# Fitting a minibinder to a PTS IIA protein

The surface this binder covers is built around a short loop of leucines and glycines. Beside the loop runs a helix that displays both oily and positively charged side chains, and a histidine sits on a neighboring strand. The target is the IIA component of a mannose/fructose/sorbose family phosphotransferase system (PTS) from Bacillota, or possibly one domain of it.

The target sequence: MVGLLITGHGNFGSGIYSALEVIAGQCENVRFADFEKDRSVANYQQELNSILDEMIEMGQEVLVLADLLGGTPFKSAVRYGMKRGHIQVVSGANLSMTLEVEMARKSMTDLEQLASYAIEMGRQSITRFPFKQKEAH

The starting binder, a helical protein of 86 residues: MSERAERRMRRELTEIARAAGGRPWPDVLRELMAVLARFLRHLGATGDDLTRVAFEVHFEDTPDDRRSIIELMALNRAIKQLVAAN

In silico complex, binder last:
Amino acid sequence: MVGLLITGHGNFGSGIYSALEVIAGQCENVRFADFEKDRSVANYQQELNSILDEMIEMGQEVLVLADLLGGTPFKSAVRYGMKRGHIQVVSGANLSMTLEVEMARKSMTDLEQLASYAIEMGRQSITRFPFKQKEAH
Amino acid sequence: MSERAERRMRRELTEIARAAGGRPWPDVLRELMAVLARFLRHLGATGDDLTRVAFEVHFEDTPDDRRSIIELMALNRAIKQLVAAN
Repeated sequence: MVGLLITGHGNFGSGIYSALEVIAGQCENVRFADFEKDRSVANYQQELNSILDEMIEMGQEVLVLADLLGGTPFKSAVRYGMKRGHIQVVSGANLSMTLEVEMARKSMTDLEQLASYAIEMGRQSITRFPFKQKEAH
Repeated sequence: MSERAERRMRRELTEIARAAGGRPWPDVLRELMAVLARFLRHLGATGDDLTRVAFEVHFEDTPDDRRSIIELMALNRAIKQLVAAN
């Protein structure tokens, strides 16, 4: 089963995880890391690397869901993957993306396929309700 | 794209990044995009090649979190638009 790591600024990681638990219940092999206010980059990177090392040592490949393209969580995960492999990193994560991945990873065991699925599902979930347009007022 | 072409693209992008010297990001971005467009159109690069190499070069240069987010979002948007137009 592909492991899942949710990470971002502030409580993005823990917050998404919290909402995921409400909707899907307890989830196996899901971790989070928060780049909170006043946290040093080095301290955050040490935690991120430690979590990924643990997951990989348990025999997992890991899909990392990061909040923002180019932010410290995203870059730290990419640097880890460049050095160690075993991960894919997706930016622009949202709750819908995370939920879709949680459901899909029970049977979708290919990391690259799951990362592509995450991107597609995250994009598809973003929509606008098509209210009727008012005529001349 | 060949390994030789990728090394050449990386070198050209790195030269622009090192010469930036505090110049406004839109100006630096315009120069980066001129290189990326040439490799996309004439030297066999895919959109993924452009993204990977340009991001790696940017990662070496930008320490500030907020600046990195703003710049990389703009770079990514420009690359996506370039690829869609070709």

Every structure and outcome here reflects a computer's prediction of the interface, not an experiment. Each design makes one substitution in the running best, initially the starting binder, and is compared with it.

## Where the target's loop meets its helix

The first design changes serine 68 to aspartate in the binder's fourth helix. The serine hydrogen bonds to the target's Gly70 backbone and to its Lys75. The modelled interaction gets much weaker, and no reliable bound arrangement emerges. A negative charge near lysine looks attractive, but aspartate is larger and cannot donate a hydrogen bond as the hydroxyl does, so it may simply not fit.

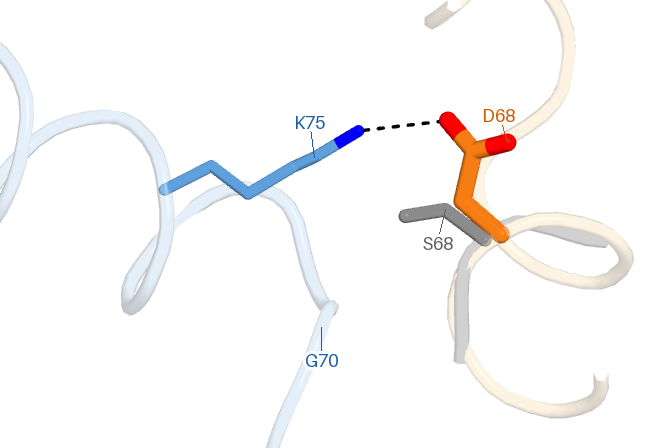
Serine 68 to aspartate beside target Gly70 and Lys75, with the old side chain in gray, the new one in orange and target residues in blue. Each close-up shows one of several predicted models, with close polar atoms joined by dashes; the text goes by what most predictions agree on, which may be fewer bonds.

On the binder's third helix, the next substitution is phenylalanine 59 to alanine. The ring rests against the target's Phe74, Lys75 and Val78, while the residue's backbone hydrogen bonds to target Arg79. This design is predicted to bind far worse, with no dependable placement on the target. A methyl group probably leaves most of that oily patch uncovered.

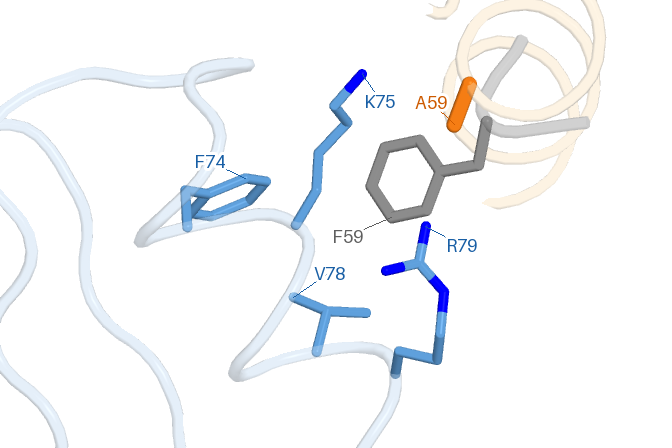
Phenylalanine 59 to alanine, with target Phe74, Lys75, Val78 and Arg79.

Another design takes aspartate 65 to tyrosine. In the binder's fourth helix, this aspartate lies against the target's His9 and hydrogen bonds to it, as well as to the side chain and backbone of target Thr72. Predicted binding is much weaker, and the complex becomes uncertain. A bulky, neutral ring is presumably a poor replacement for a carboxylate that accepts hydrogen bonds from several directions.

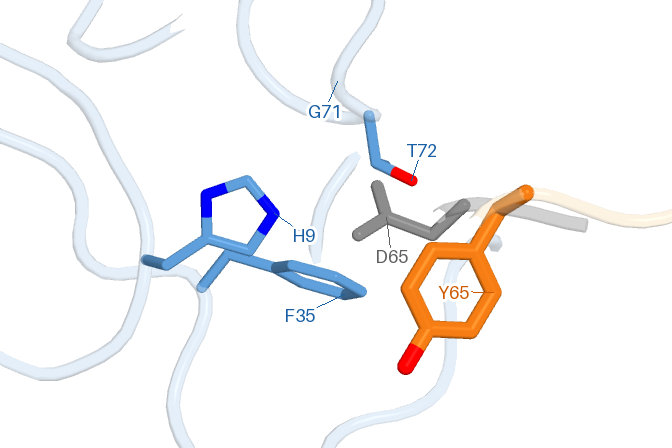
Aspartate 65 to tyrosine, laid onto the earlier design's pose, with target His9, Phe35, Gly71 and Thr72.

Serine 68 to glutamate revisits the binder's link to target Gly70 and Lys75. The modelled interaction weakens sharply, leaving no trustworthy docking. Extra reach does not rescue the acid, which suggests there is little room here.

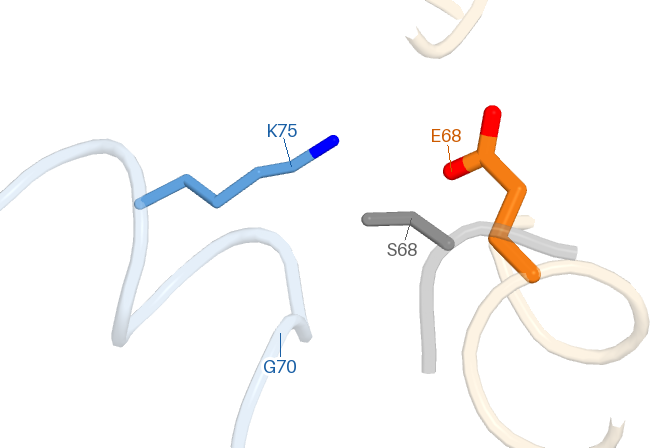
Serine 68 to glutamate, with target Gly70 and Lys75.

## Along the leucine loop and the helix face

Phenylalanine 55 to lysine alters a residue of the binder's third helix that leans on target Leu69. The design is predicted to bind much more weakly and finds no convincing position. Putting a charge against leucine is likely costly, and the ring may also help hold the binder's own helices together.

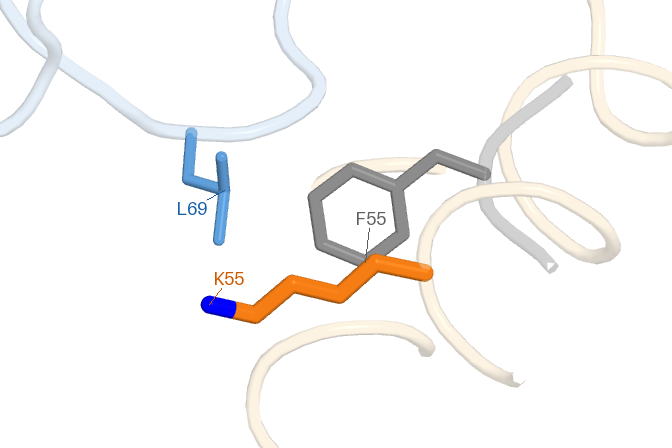
Phenylalanine 55 to lysine, with target Leu69.

Next, phenylalanine 59 to threonine replaces the binder's ring on target Phe74, Lys75 and Val78. The modelled interaction gets weaker. Threonine still touches Lys75 and keeps the backbone hydrogen bond to Arg79, but it appears too short to reach the hydrophobic Phe74 and Val78.

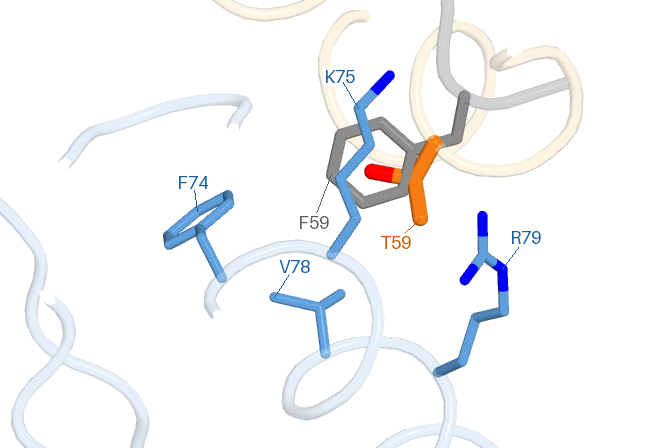
Phenylalanine 59 to threonine, with target Phe74, Lys75, Val78 and Arg79.

Farther along the binder's fourth helix comes asparagine 76 to alanine, at a residue that sits against target Leu69. This design is predicted to bind worse. Alanine only grazes the leucine, and although binder Met73 now makes contact with it, that apparently does not make up the difference.

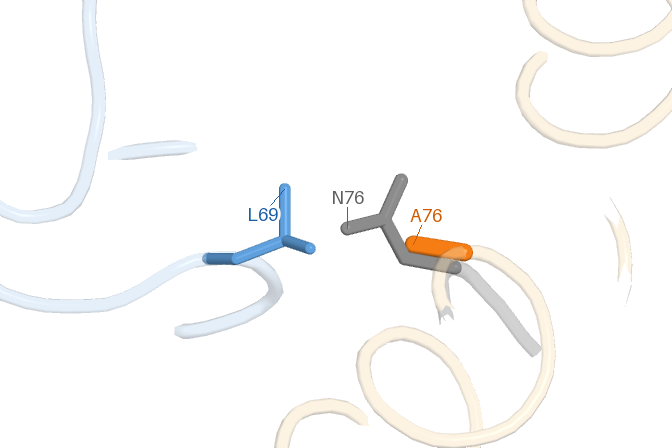
Asparagine 76 to alanine, with target Leu69.

Asparagine 76 to threonine puts a branched side chain at the same contact with target Leu69. Predicted binding is weaker. Threonine does keep the contact, but binder Ile69 loses target Leu68, and binder Lys80 comes close to the similarly charged target Arg123. Merely touching Leu69 seems insufficient, and asparagine's particular shape may help seat the helix.

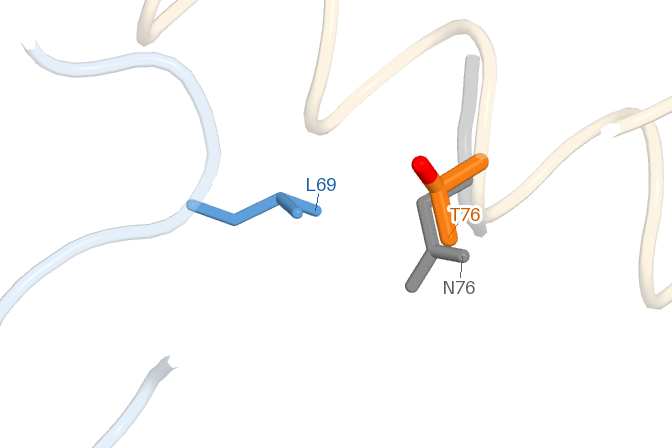
Asparagine 76 to threonine, with target Leu69.

With phenylalanine 59 to glutamine, a flexible polar chain takes over from the ring that covers target Phe74, Lys75 and Val78. The design is predicted to bind more weakly. Glutamine reaches Lys75 and Val78, but the Phe74 contact and the backbone bond to Arg79 disappear. Length alone seems unable to replace a broad aromatic face.

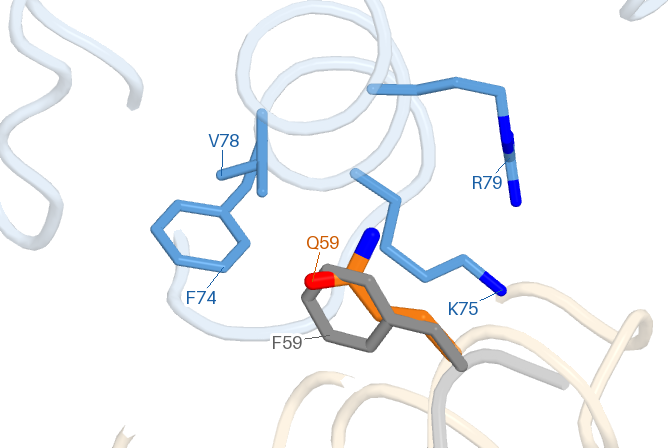
Phenylalanine 59 to glutamine, with target Phe74, Lys75, Val78 and Arg79.

## The rim of the interface

Methionine 73 to glutamate changes a residue in the binder's fourth helix that only brushes target Leu69. The modelled interaction gets stronger, and this design becomes the running best. Glutamate settles against Leu69, plausibly using its methylene groups while its charged tip stays in water. No new salt bridge to the target appears.

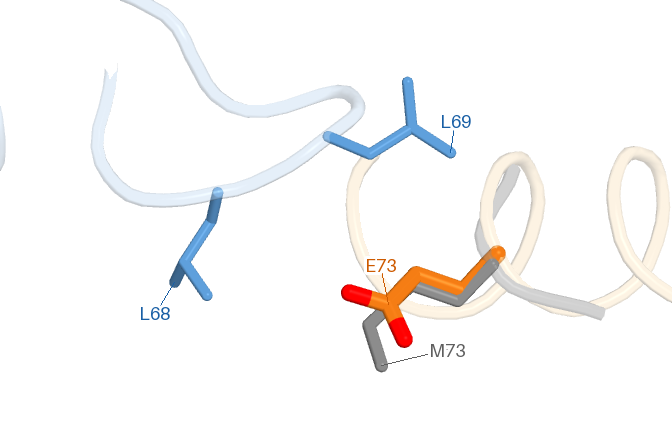
Methionine 73 to glutamate, with target Leu68 and Leu69.

With Glu73 in place, the next substitution is glutamate 56 to proline, where the binder's third helix touches target Met82. The design is predicted to bind more tightly and takes over as the running best. Proline keeps the Met82 contact, and binder Glu60 gains a salt bridge to target Arg79. Binder Ile69 now meets target Gly70, while binder Asp65 shifts its packing from target His9 to Gly71. Proline's nonpolar ring suits methionine, and its constrained backbone may adjust how the helix sits.

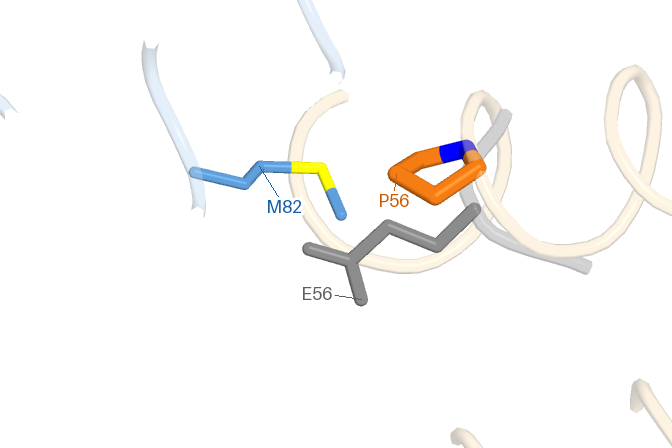
Glutamate 56 to proline, with target Met82.

## The center of the interface and the helices behind it

The running best now carries Glu73 and Pro56, and its Ser68 hydrogen bonds to the target's Gly70 backbone. Serine 68 to asparagine is predicted to bind far worse. Asparagine makes only glancing contact with target Gly70 and Lys75. Binder Asp65 picks up packing on target Thr72, but the Glu60 salt bridge is lost. Since a neutral amide fares badly just as the acids do, size is a likelier common cause than charge.

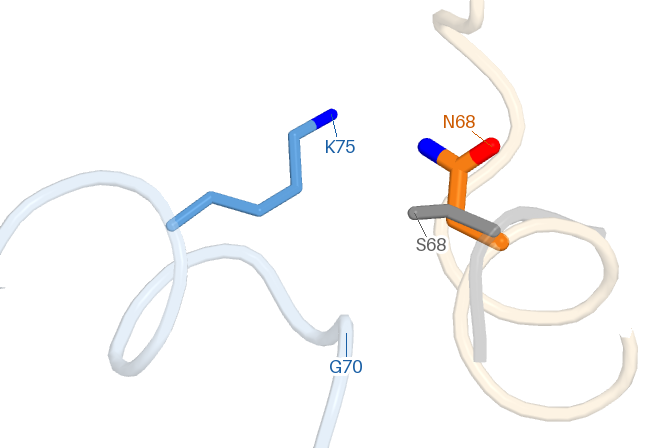
Serine 68 to asparagine, with target Gly70 and Lys75.

Phenylalanine 59 to valine offers a smaller hydrophobic group where the binder meets target Phe74, Lys75 and Val78. The modelled interaction weakens. Valine retains only Lys75, and again binder Asp65 packs on target Thr72 while the Glu60 salt bridge breaks. Being oily is apparently not enough: every replacement tried here lacks the ring's breadth.

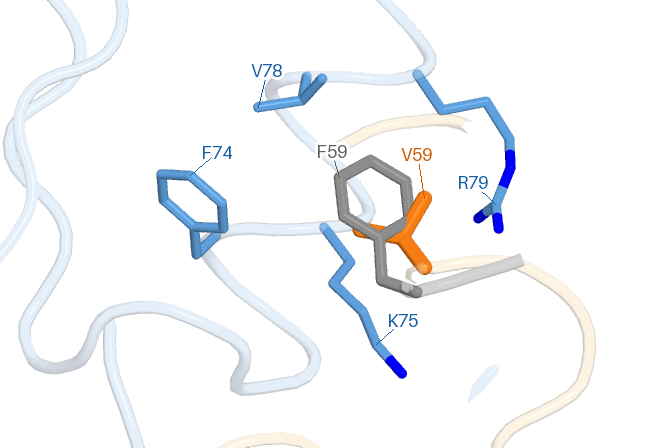
Phenylalanine 59 to valine, with target Phe74, Lys75, Val78 and Arg79.

In the binder's second helix, methionine 33 to alanine shortens a side chain that has no consistent contact with the target. Predicted binding becomes much worse, with no well-defined complex. Interface contacts do not explain this, though the methionine may support the fold that positions the binding helices.

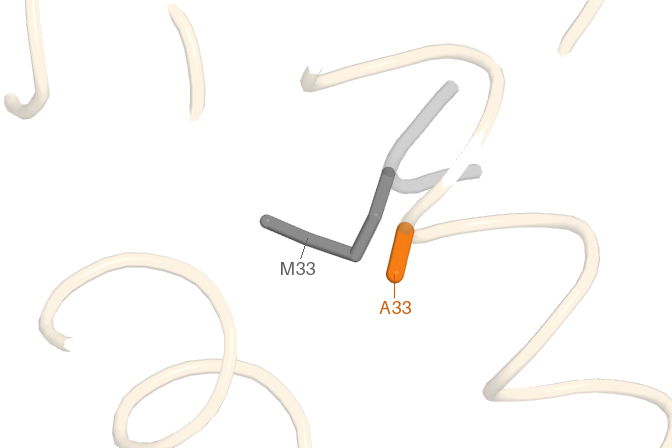
Methionine 33 to alanine, with no target residue close enough to draw.

Isoleucine 69 to glycine removes a binder side chain that lies across the target's Leu68, Gly70 and Gly71. This design is predicted to bind more weakly. Glycine scarcely reaches target Leu69, binder Leu72 loses target Gly70, and binder Asn76 loses target Leu69. Binder Asp65 gains a salt bridge to target Lys75 and packing on target Thr72, without offsetting the loss. Glycine probably both uncovers the loop and loosens the binder's helix.

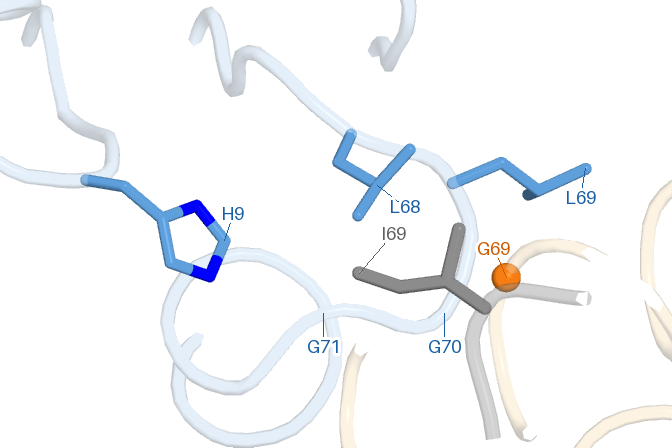
Isoleucine 69 to glycine, with target His9, Leu68, Leu69, Gly70 and Gly71.

## The fourth helix over the glycines

Leucine 72 to tyrosine enlarges a binder residue resting on target Leu69 and Gly70. The modelled interaction is essentially unchanged, so the running best stays. Tyrosine keeps both contacts. Binder Phe55 reaches target Phe74 and binder Asp65 moves its packing from target Gly71 back to His9, while binder Ile69 loses target Gly70. There seems to be room for a ring, but no net reward.

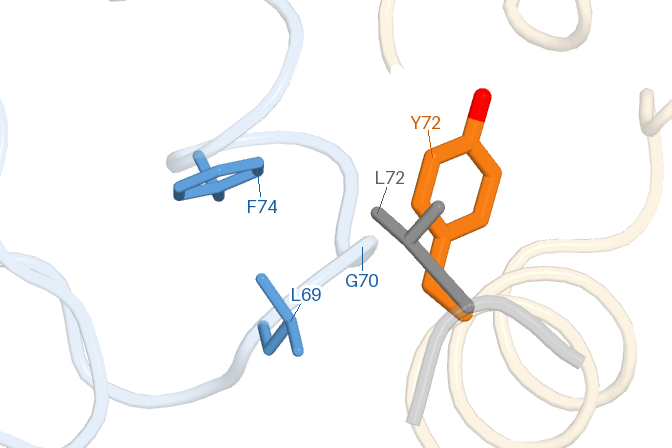
Leucine 72 to tyrosine, with target Leu69, Gly70 and Phe74.

Aspartate 65 to glutamate lengthens the binder's acid, which hydrogen bonds to target His9 and Thr72 and touches target Gly71. The design is predicted to bind about as well, and the substitution is not carried forward. Glutamate preserves those interactions and adds packing on His9 and Thr72. Binder Phe55 and Leu72 reach target Phe74, while binder Ile69 loses target Gly70. Set beside the tyrosine result, this suggests that the carboxylate matters more than its exact reach.

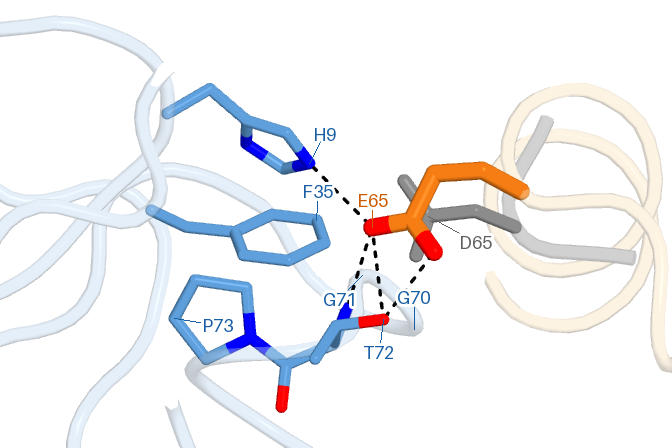
Aspartate 65 to glutamate, with target His9, Phe35, Gly70, Gly71, Thr72 and Pro73.

Leucine 72 to threonine puts a smaller side chain at the binder's contact with target Leu69 and Gly70. The modelled interaction gets stronger, making this the running best. Threonine holds both contacts. Binder Phe59 gains target Gly70 but gives up Val78, binder Phe55 leaves target Leu69, and binder Asp65 trades packing on target Gly71 for His9. A compact residue may let the helices settle differently over the loop, though these mixed changes give no clear explanation.

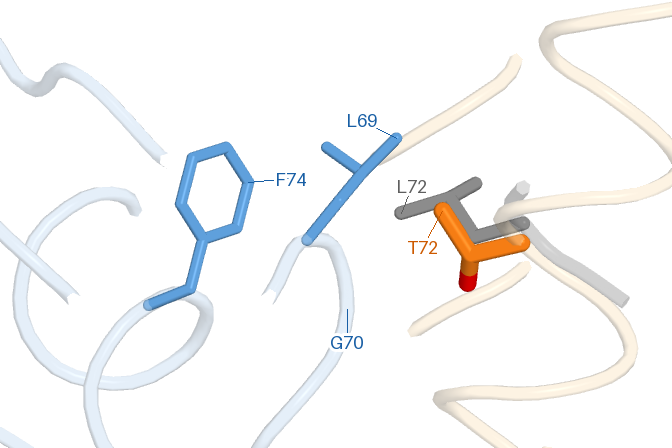
Leucine 72 to threonine, with target Leu69, Gly70 and Phe74.

## What this surface wants

The best design overall combines methionine 73 to glutamate, glutamate 56 to proline and leucine 72 to threonine. It is predicted to bind far better than the starting binder, with a confidently modelled interface.

Its sequence: MSERAERRMRRELTEIARAAGGRPWPDVLRELMAVLARFLRHLGATGDDLTRVAFPVHFEDTPDDRRSIIETEALNRAIKQLVAAN

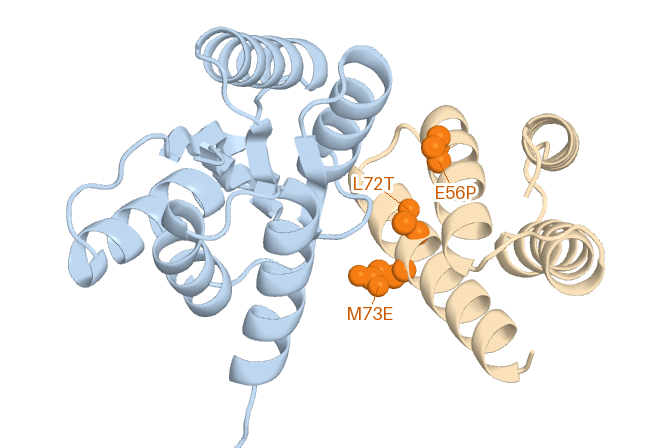
The final complex, with the target in pale blue, the binder in pale orange and side chains that differ from the start as orange spheres.

The predictions favor a broad aromatic ring at binder position 59 against target Phe74 and Lys75, a small serine at 68 bonding to target Gly70 and Lys75, and an acid of either length at 65 for target His9 and Thr72. Over the target's loop, they favor binder Ile69, Thr72, Glu73 and Asn76, with binder Pro56 against target Met82.

They disfavor larger side chains at binder position 68, whether acidic or neutral, tyrosine at 65, and smaller or nonaromatic residues at 59. Glycine at 69 and alanine or threonine at 76 also weaken predicted binding. Lysine at 55 and alanine at 33 are best avoided too, even though neither Phe55 nor Met33 is among the binder's main contacts in the final complex.